Q: The site on this helix-turn-helix domain-containing protein from Bifidobacterium dentium mixes acidic and nonpolar side chains on a helix with loops rich in basic residues. How can one antibody Fv suit such varied chemistry?

The target is: MEFLNKVPNRLITARELSAITGIAAGTLGNWRSTGRGPAFMKIGGGVFYDPSDVREFFLSVPKIRATWEGR

The starting Fv is: VH: QVQLKQSGPGLVQPGGSLSITCTVSGFSLTDYGVHWVRQSPGKGLEWLGVIWGDGSTNYNTPFTSRLSINKDNSKSQVFFKMNSLQSNDTAIYYCARPRLKIAYNLAYWGQGTLVTVSA VL: DIQMTQSPVILSVSPGERVSFSCRASQSIELRLHWYQQRTNGSPRLLIKYASTLLSGIPSRFSGSGSGTDFTLSINSVESEDIADYYCQQTFDETSTFGAGTKLELK

The predicted pose of the binder on its target:
């Protein structure tokens, strides 16, 4: 994923992650609430992500090549 | 501590059915998918399928017509069933779980269940 | 399907030597390549995730490299406990294909 090269080597805010990935901030928030997104930290009332956790999360999602019906 | 324990070995006649129970501890079946992999002398390691936390399944294409994975979340048990076994289905069958909920790389493995299809 | 080809079939080395295992994908799988160790009568053990990241508790003599189609697992100084079969797995797509394995044995 090319956008992963744009992840800075520092803590990343939820806004920054939304900008880098194109994923809506609301979707990232829903993922935090359901435990389905990258690991995150709460620091002083803010939400932050470690770059390594972001990269691992996006690498864990397989790409779908084809949808097979009745096969 | 995450553990997956499988029911014991099976002997199946050609055309018969295989059933294996994987009993898990240290995590909730609603939180993690449980994957199934078999290992045979002829084909080595083969990924067979997964049952996700929400109960949906994904099966490897060659097995879609004869594989059924179900679970009971309250009993922490996953049920693997495969029909129409032939001699080339003789293998060790594993249940396994990844570290991350949606991943396919498998960090925790059951002890394996040897299944022999006798001619 | 994405085919994973491991070579060689058998590696025979002396203790303390460096050894390398090759895994090649039939198409680019990016970094979505994982390495497993399996000792005799044991279940597979995940050693390395995403080509180069060691799992917790794996000795630092193990390392992984590569991207795209060509991947390498290395042991920089083989110990007797490293005698095992080694498998690669792709997770680029949902078919989740494994290589056929490489057996490591000591001379």
């Amino acid at each position: 994923m090319e956008f992963l090269n744009k992840v800075p080597n520092r803590l990343i805010t939820a806004r920054e992650l939304s900008a880098i990935t194109g994923i809506a901030a609301g979707t990232l928030g829903n993922w935090r609430s359901t435990g389905r997104g990258p690991a995150f930290m709460k620091i002083g009332g803010g939400v932050f992500y470690d770059p390594s956790d972001v990269r691992e999360f996006f690498l864990s999602v397989p790409k779908i090549r084809a949808t097979w019906e009745g096969r | 501590q995450v553990q997956l324990k499988q029911s014991g070995p099976g002997l199946v006649q050609p055309g018969g059915s295989l059933s294996i129970t994987c009993t898990v501890s240290g995590f909730s079946l609603t939180d993690y998918g449980v994957h199934w992999v078999r290992q045979s002398p002829g084909k080595g390691l083969e990924w067979l399928g997964v049952i996700w936390g929400d109960g949906s399944t994904n099966y490897n294409t060659p097995f879609t017509s004869r594989l059924s994975i179900n679970k009971d979340n309250s009993k922490s048990q996953v049920f693997f069933k495969m029909n129409s076994l032939q001699s080339n289905d003789t293998a060790i069958y594993y249940c396994a779980r990844p570290r991350l909920k949606i991943a396919y790389n498998l960090a925790y493995w059951g002890q394996g269940t040897l299944v022999t299809v006798s001619a | 399907d994405i085919q994973m080809t491991q070579s060689p079939v058998i590696l025979s080395v002396s203790p303390g030597e460096r050894v390398s295992f090759s895994c090649r994908a039939s198409q680019s799988i990016e970094l979505r390549l994982h390495w497993y160790q399996q000792r005799t009568n044991g279940s597979p053990r995940l050693l390395i995730k995403y080509a180069s990241t060691l799992l917790s508790g794996i000795p630092s003599r193990f390392s992984g490299s590569g991207s795209g189609t060509d991947f390498t697992l290395s042991i920089n100084s083989v110990e007797s406990e490293d005698i095992a079969d080694y498998y690669c797995q792709q997770t680029f797509d949902e078919t989740s294909t494994f290589g056929a394995g490489t057996k490591l044995e000591l001379k």

A: It has to balance charge, shape and hydrogen bonding. Every structure and binding change here is computed, and none is confirmed by measurement. Numbering is sequential along each chain; antibody residues carry VH or VL, and the rest belong to the target.

Q: How does VL Y50W/F92D/E94L look for binding?

A: Promising: predicted binding improves, and this becomes the parent sequence. The starting Fv has no reliable placement, but this variant does. VL W50 hydrogen-bonds to E56 and lies against L59 and S60. VL D92 pairs backbones with K63 and forms salt bridges to K63 and R65. VL L94 rests on P62 and E69, where leucine plausibly suits better than an acid. The swaps share the credit.

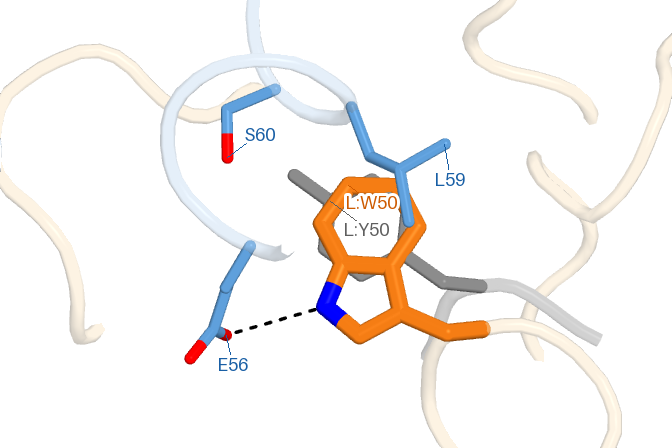
VL Y50W is shown with the old side chain gray, the new one orange, and target E56, L59 and S60 blue. Dashes in these pictures mark polar contacts in a single prediction; the text follows the consensus of the predictions, so the two can differ.

Q: For VH N58D/Y104E with VL E30I, which way does binding move?

A: Sharply downward in the prediction, with no dependable pose. In the parent, VH N58 grazes G70, VH Y104 leans on P62, and VL E30 hydrogen-bonds to the M1 backbone. Trading an aromatic ring for a charge beside proline may be costly.

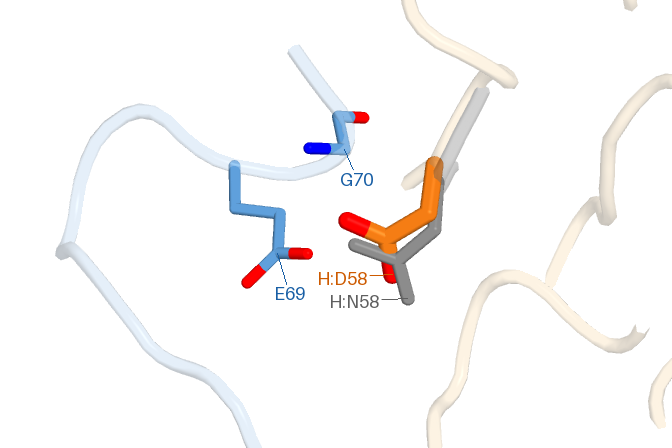
VH N58D is overlaid on the parent's pose near target E69 and G70.

Q: Is VH D31S/R99Y/L100Y/I102N positive, negative or null for affinity?

A: Strongly positive, by prediction, and it becomes the parent sequence. VH L100 meets only E56, whereas tyrosine lies along D53, E56 and F57 and hydrogen-bonds to D53 and the A39 backbone. VH N102 keeps isoleucine's contact with F57, gives up S60, and bonds to the F57 backbone. VH Y99 reaches E56, where arginine has no steady partner; VH position 31 stays uninvolved.

Elsewhere, VH K101 gains bonds to the G35 and G37 backbones, and VL E30 a salt bridge to K63. This patch seems to reward side chains that both pack and hydrogen-bond.

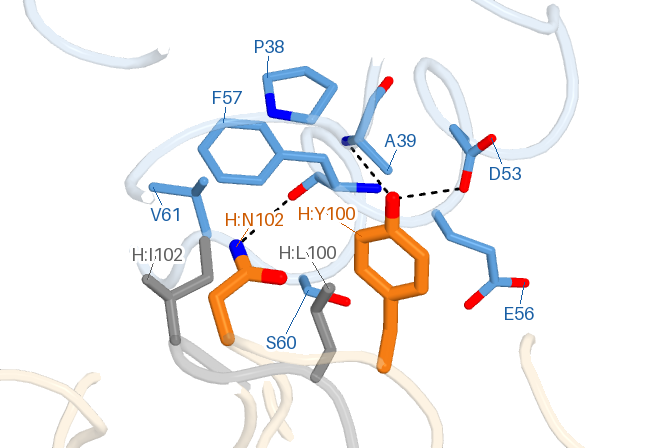
VH L100Y/I102N appears with target A39, D53, E56 and F57.

Q: How does VH Y99N/Y100D with VL R32S/L94V look?

A: Poor; modelled binding deteriorates greatly, and no clear pose emerges. The swaps remove the tyrosines from the helix and the arginine bonded to the L59 backbone, and shorten the leucine against P62, I64 and E69. VH D100 would probably also repel D53 and E56.

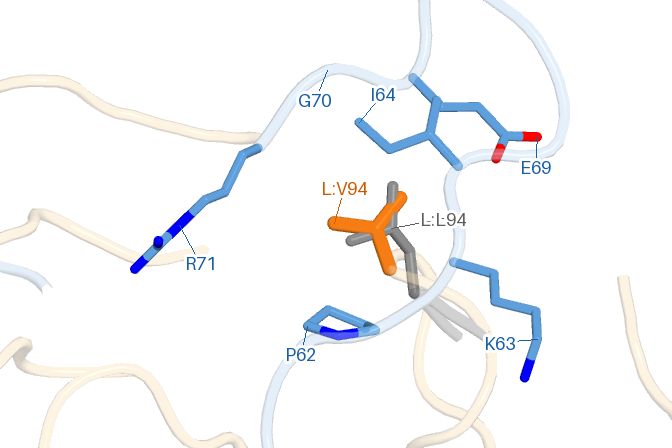
VL L94V appears with target P62, I64 and E69.

Q: Which direction does binding take with VH D54P/Y104M and VL D92A/L94I?

A: Far downward, as computed. The parent's salt bridges from VH D54 to R36 and from VL D92 to K63 and R65 become impossible, and the side chains against P62 change shape. Without a trustworthy placement, the cause stays open.

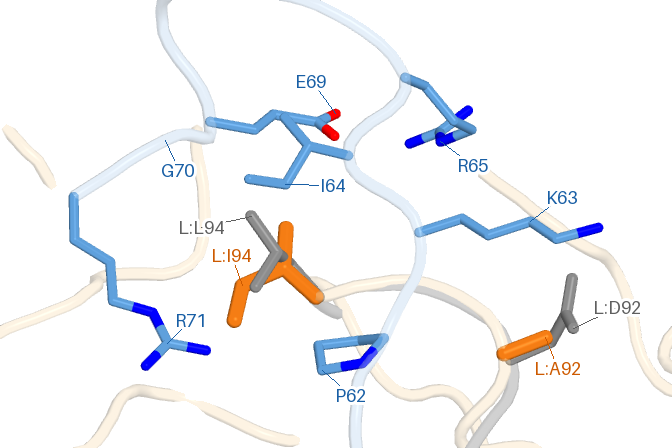
VL D92A/L94I is drawn beside target P62, K63, I64 and R65.

Q: How would you rate VH D54E/N102Y with VL D92I/D93R?

A: Strongly negative, the prediction says. VH E54 loses R36 despite keeping its charge. VL I92 retains the K63 backbone bond without the salt bridges, and VL R93 puts positive charge against R65. VH Y102 bonds to G35 instead of F57, while VH Y100 loses its bonds to A39 and D53, perhaps disturbed by the nearby bulk.

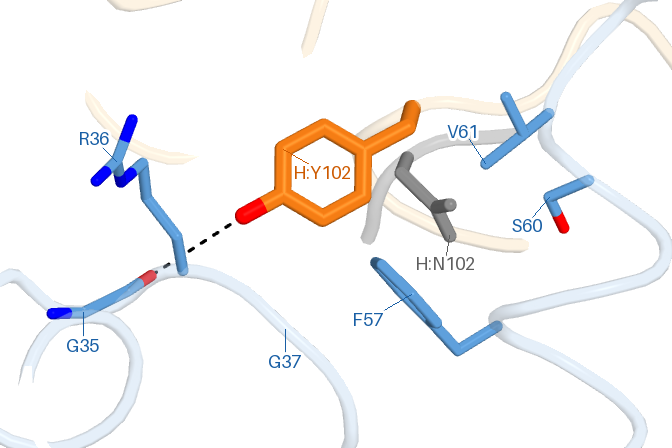
VH N102Y is shown among target G35, R36, G37 and F57.

Q: What is the outlook for VH Y100R/Y104I with VL T91S/D92Y?

A: Poor; predicted binding falls steeply. VH R100 keeps only E56, VH I104 leaves P62, and the pose shifts, with VH N102 losing F57. VL S91, like threonine, just brushes P62. VL Y92 trades salt bridges for contact with I64. The weakened hold on the helix likely matters.

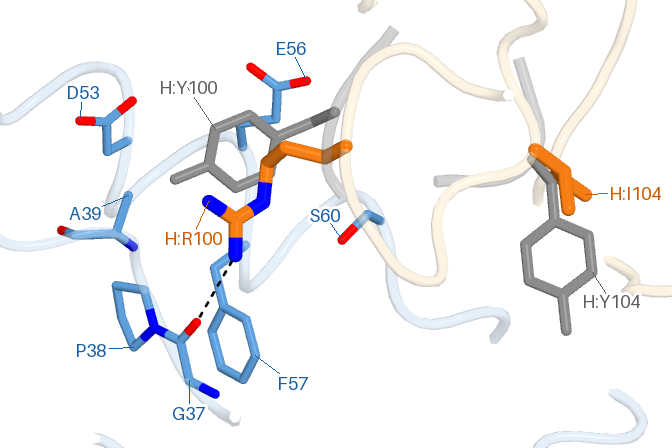
VH Y100R/Y104I is drawn with target A39, D53, E56 and F57.

Q: Which way does VH Y100L/N102Y with VL W50Y/D92Y move binding?

A: Well downward in the model. VH L100 lacks tyrosine's hydrogen bonds, VH Y102 moves from F57 to R36, and VH K101 releases G35 and G37. VL Y50 still covers the helix but lacks tryptophan's bond to E56, while VL Y92 holds K63 without salt bridges. Packing alone seems a poor substitute for the lost hydrogen bonds.

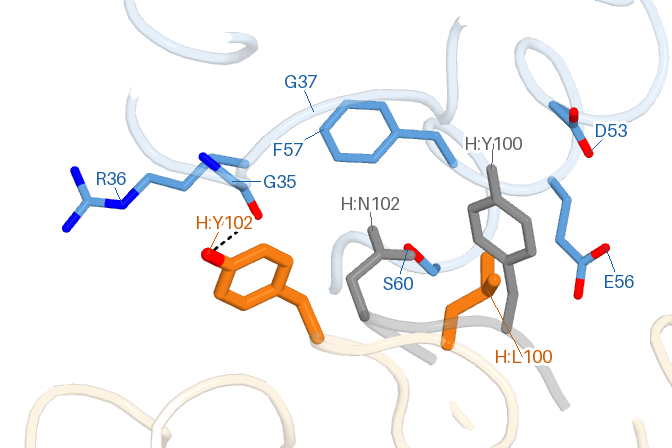
VH Y100L/N102Y appears near target R36, D53, E56 and F57.

Q: Positive, negative or null for VH D54I/Y100D with VL E30K?

A: Predicted to be heavily negative, with no settled pose. The swaps remove the acids paired with R36 and K63, along with the tyrosine on the helix. They may also set like charges together: VH D100 near D53 and E56, and VL K30 near K63.

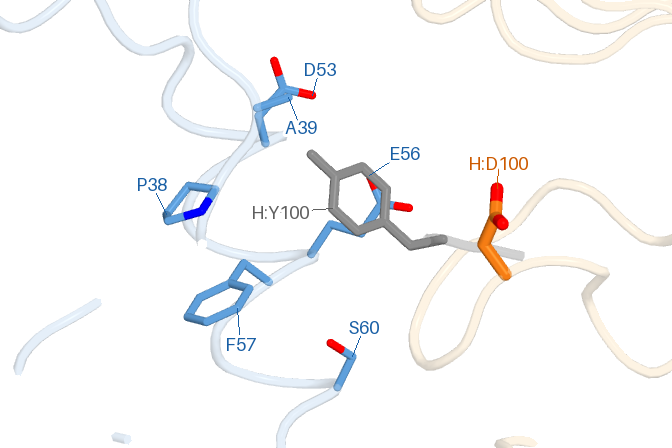
VH Y100D is shown beside target D53, E56 and F57.

Q: How does VH D54I/Y99E/A103R look?

A: Poor; computed binding is much weaker and the placement uncertain. Isoleucine cannot form the salt bridge to R36, and glutamate replaces a ring lying against acidic E56. Arginine may also be too large where alanine just reaches S60.

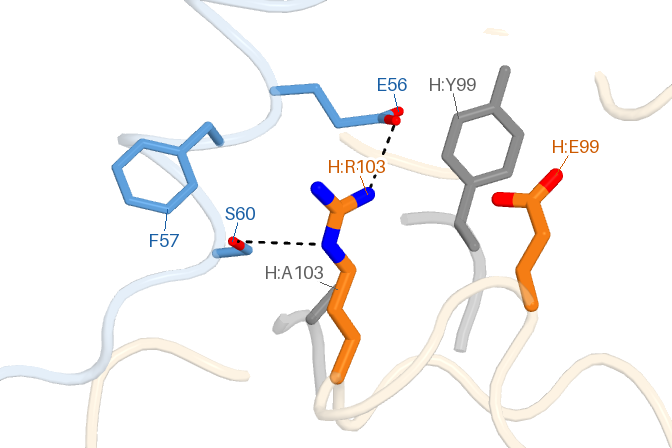
VH Y99E/A103R appears with target E56, F57 and S60.

Q: For VH D54G/N102Y with VL D92Y, what is the direction?

A: Steeply downward, by prediction. VH G54 loses R36, and VL Y92 keeps the K63 backbone bond but no salt bridges. VH Y102 still touches F57 but bonds to G35 and G37 instead, while VH K101 loses its G37 bond and VH Y100 loses D53. Again, tyrosine here appears to unsettle its neighbors.

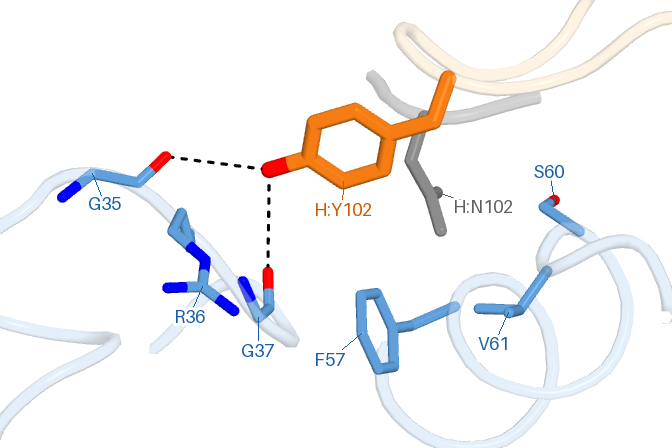
VH N102Y is drawn with target G35, G37 and F57.

Q: How do you rate VH N58G/N102S with VL R32M/D92K?

A: Very negative in the model, which finds no convincing pose. VH N58 only skims E69 in the parent, but VH N102 and VL R32 bond to the backbones of F57 and L59. Serine may be too short, methionine's side chain cannot donate a hydrogen bond, and VL K92 would likely repel K63 and R65.

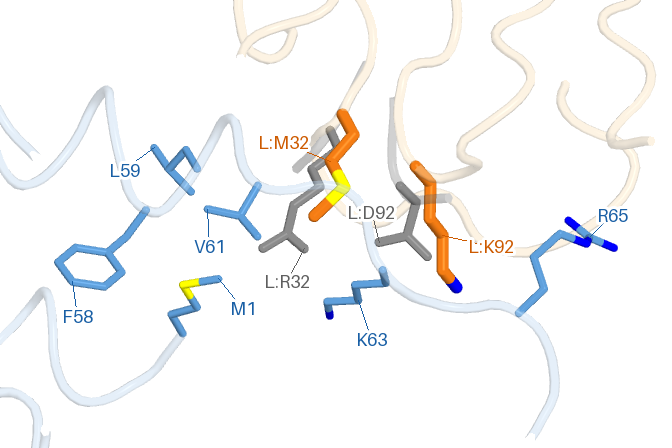
VL R32M/D92K is shown near target L59, K63 and R65.

Q: How are the prospects for VH Y100F/N102E/Y104L with VL L94I?

A: Poor; expected binding drops a long way. VH F100 stays on E56 and F57 but, lacking the hydroxyl, loses A39 and D53. VH E102 gives up the F57 backbone bond, VH L104 scarcely reaches P62, and VL I94 keeps P62 while losing I64 and E69. Any of these losses could contribute.

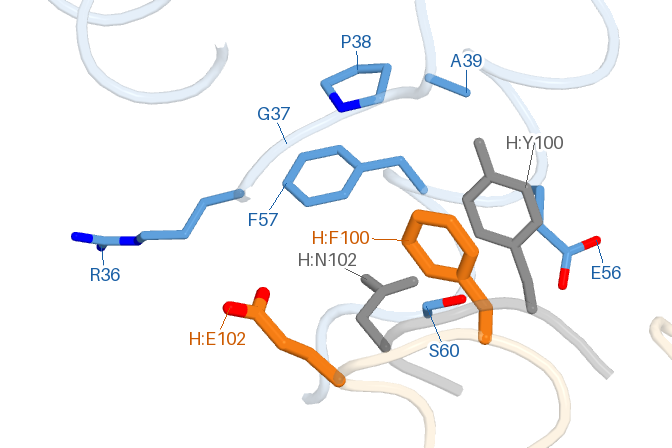
VH Y100F/N102E appears beside target A39, E56, F57 and S60.

Q: Where does binding go with VH A103S and VL R32K/D92Y/D93M?

A: Upward: predicted binding improves, making this the parent sequence. VL K32 keeps the L59 backbone bond and nestles against that residue, without arginine's close approach to positive K63. VL M93 lies along K63 and R65, which aspartate hardly reaches. VL Y92 retains the K63 backbone bond, and VH S103, like alanine, only grazes S60.

Elsewhere, VH N58 settles against G70, and VH Y59 engages G70 and R71. Added packing and less repulsion may outweigh the salt bridges lost at VL positions 30 and 92.

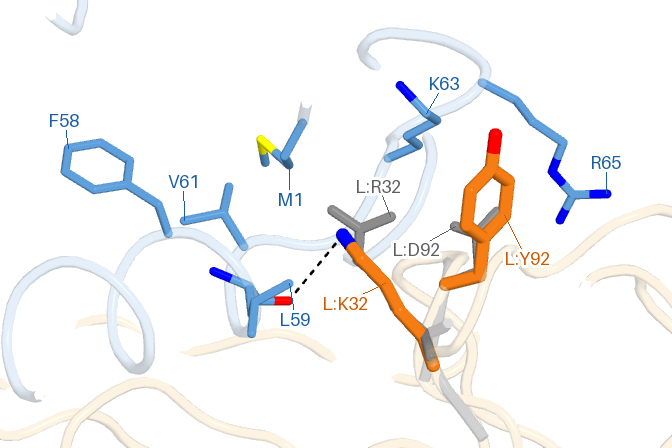
VL R32K/D92Y is drawn with target L59, K63 and R65.

Q: And your rating for VH Y100F with VL Y92F/L94I?

A: Strongly negative, as predicted. VH F100 again loses the bonds to A39 and D53. VL F92 preserves tyrosine's contacts and VL I94 adds E69 and G70, although VL T95 loses its bond to E69. The missing VH hydroxyl is a likely cause, but no round isolates it.

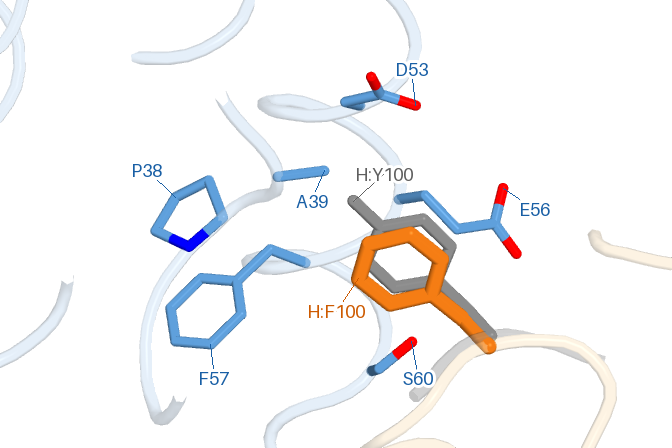
VH Y100F is shown with target A39, D53, E56 and F57.

Q: Which design comes out best overall?

A: The one combining VH D31S/R99Y/L100Y/I102N/A103S with VL R32K/Y50W/F92Y/D93M/E94L. It has a confidently modelled interface and is predicted to bind far better than the start.

Its sequence is: VH: QVQLKQSGPGLVQPGGSLSITCTVSGFSLTSYGVHWVRQSPGKGLEWLGVIWGDGSTNYNTPFTSRLSINKDNSKSQVFFKMNSLQSNDTAIYYCARPYYKNSYNLAYWGQGTLVTVSA VL: DIQMTQSPVILSVSPGERVSFSCRASQSIELKLHWYQQRTNGSPRLLIKWASTLLSGIPSRFSGSGSGTDFTLSINSVESEDIADYYCQQTYMLTSTFGAGTKLELK

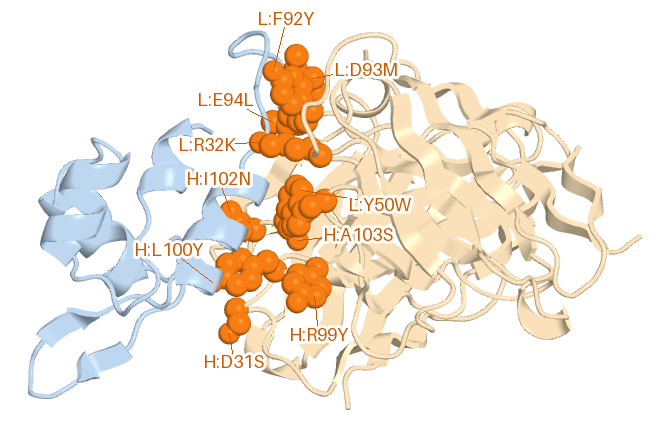
The whole final complex shows the target pale blue, the binder pale orange, and side chains that differ from the start as orange spheres.

Q: What does this target want from a binder?

A: At the helix and neighboring glycine-rich loop, the predictions favor packing combined with hydrogen bonds: VH Y100 for D53 and A39, compact VH N102 for F57, VH K101 for G35 and G37, and VL W50 for E56. VH Y99 and positive VL K49 also meet E56.

Along the target's tail, they favor VH Y104 and VL L94 against P62, backbone pairing with K63, and uncharged VL M93 along K63 and R65. An acid at VL position 92 is optional.

They disfavor variants that replace VH Y100, even with phenylalanine, or VH D54, N102 or Y104, and those placing acids near D53 and E56 or extra positive charge near K63 and R65. Because the swaps come in groups, each preference remains an inference.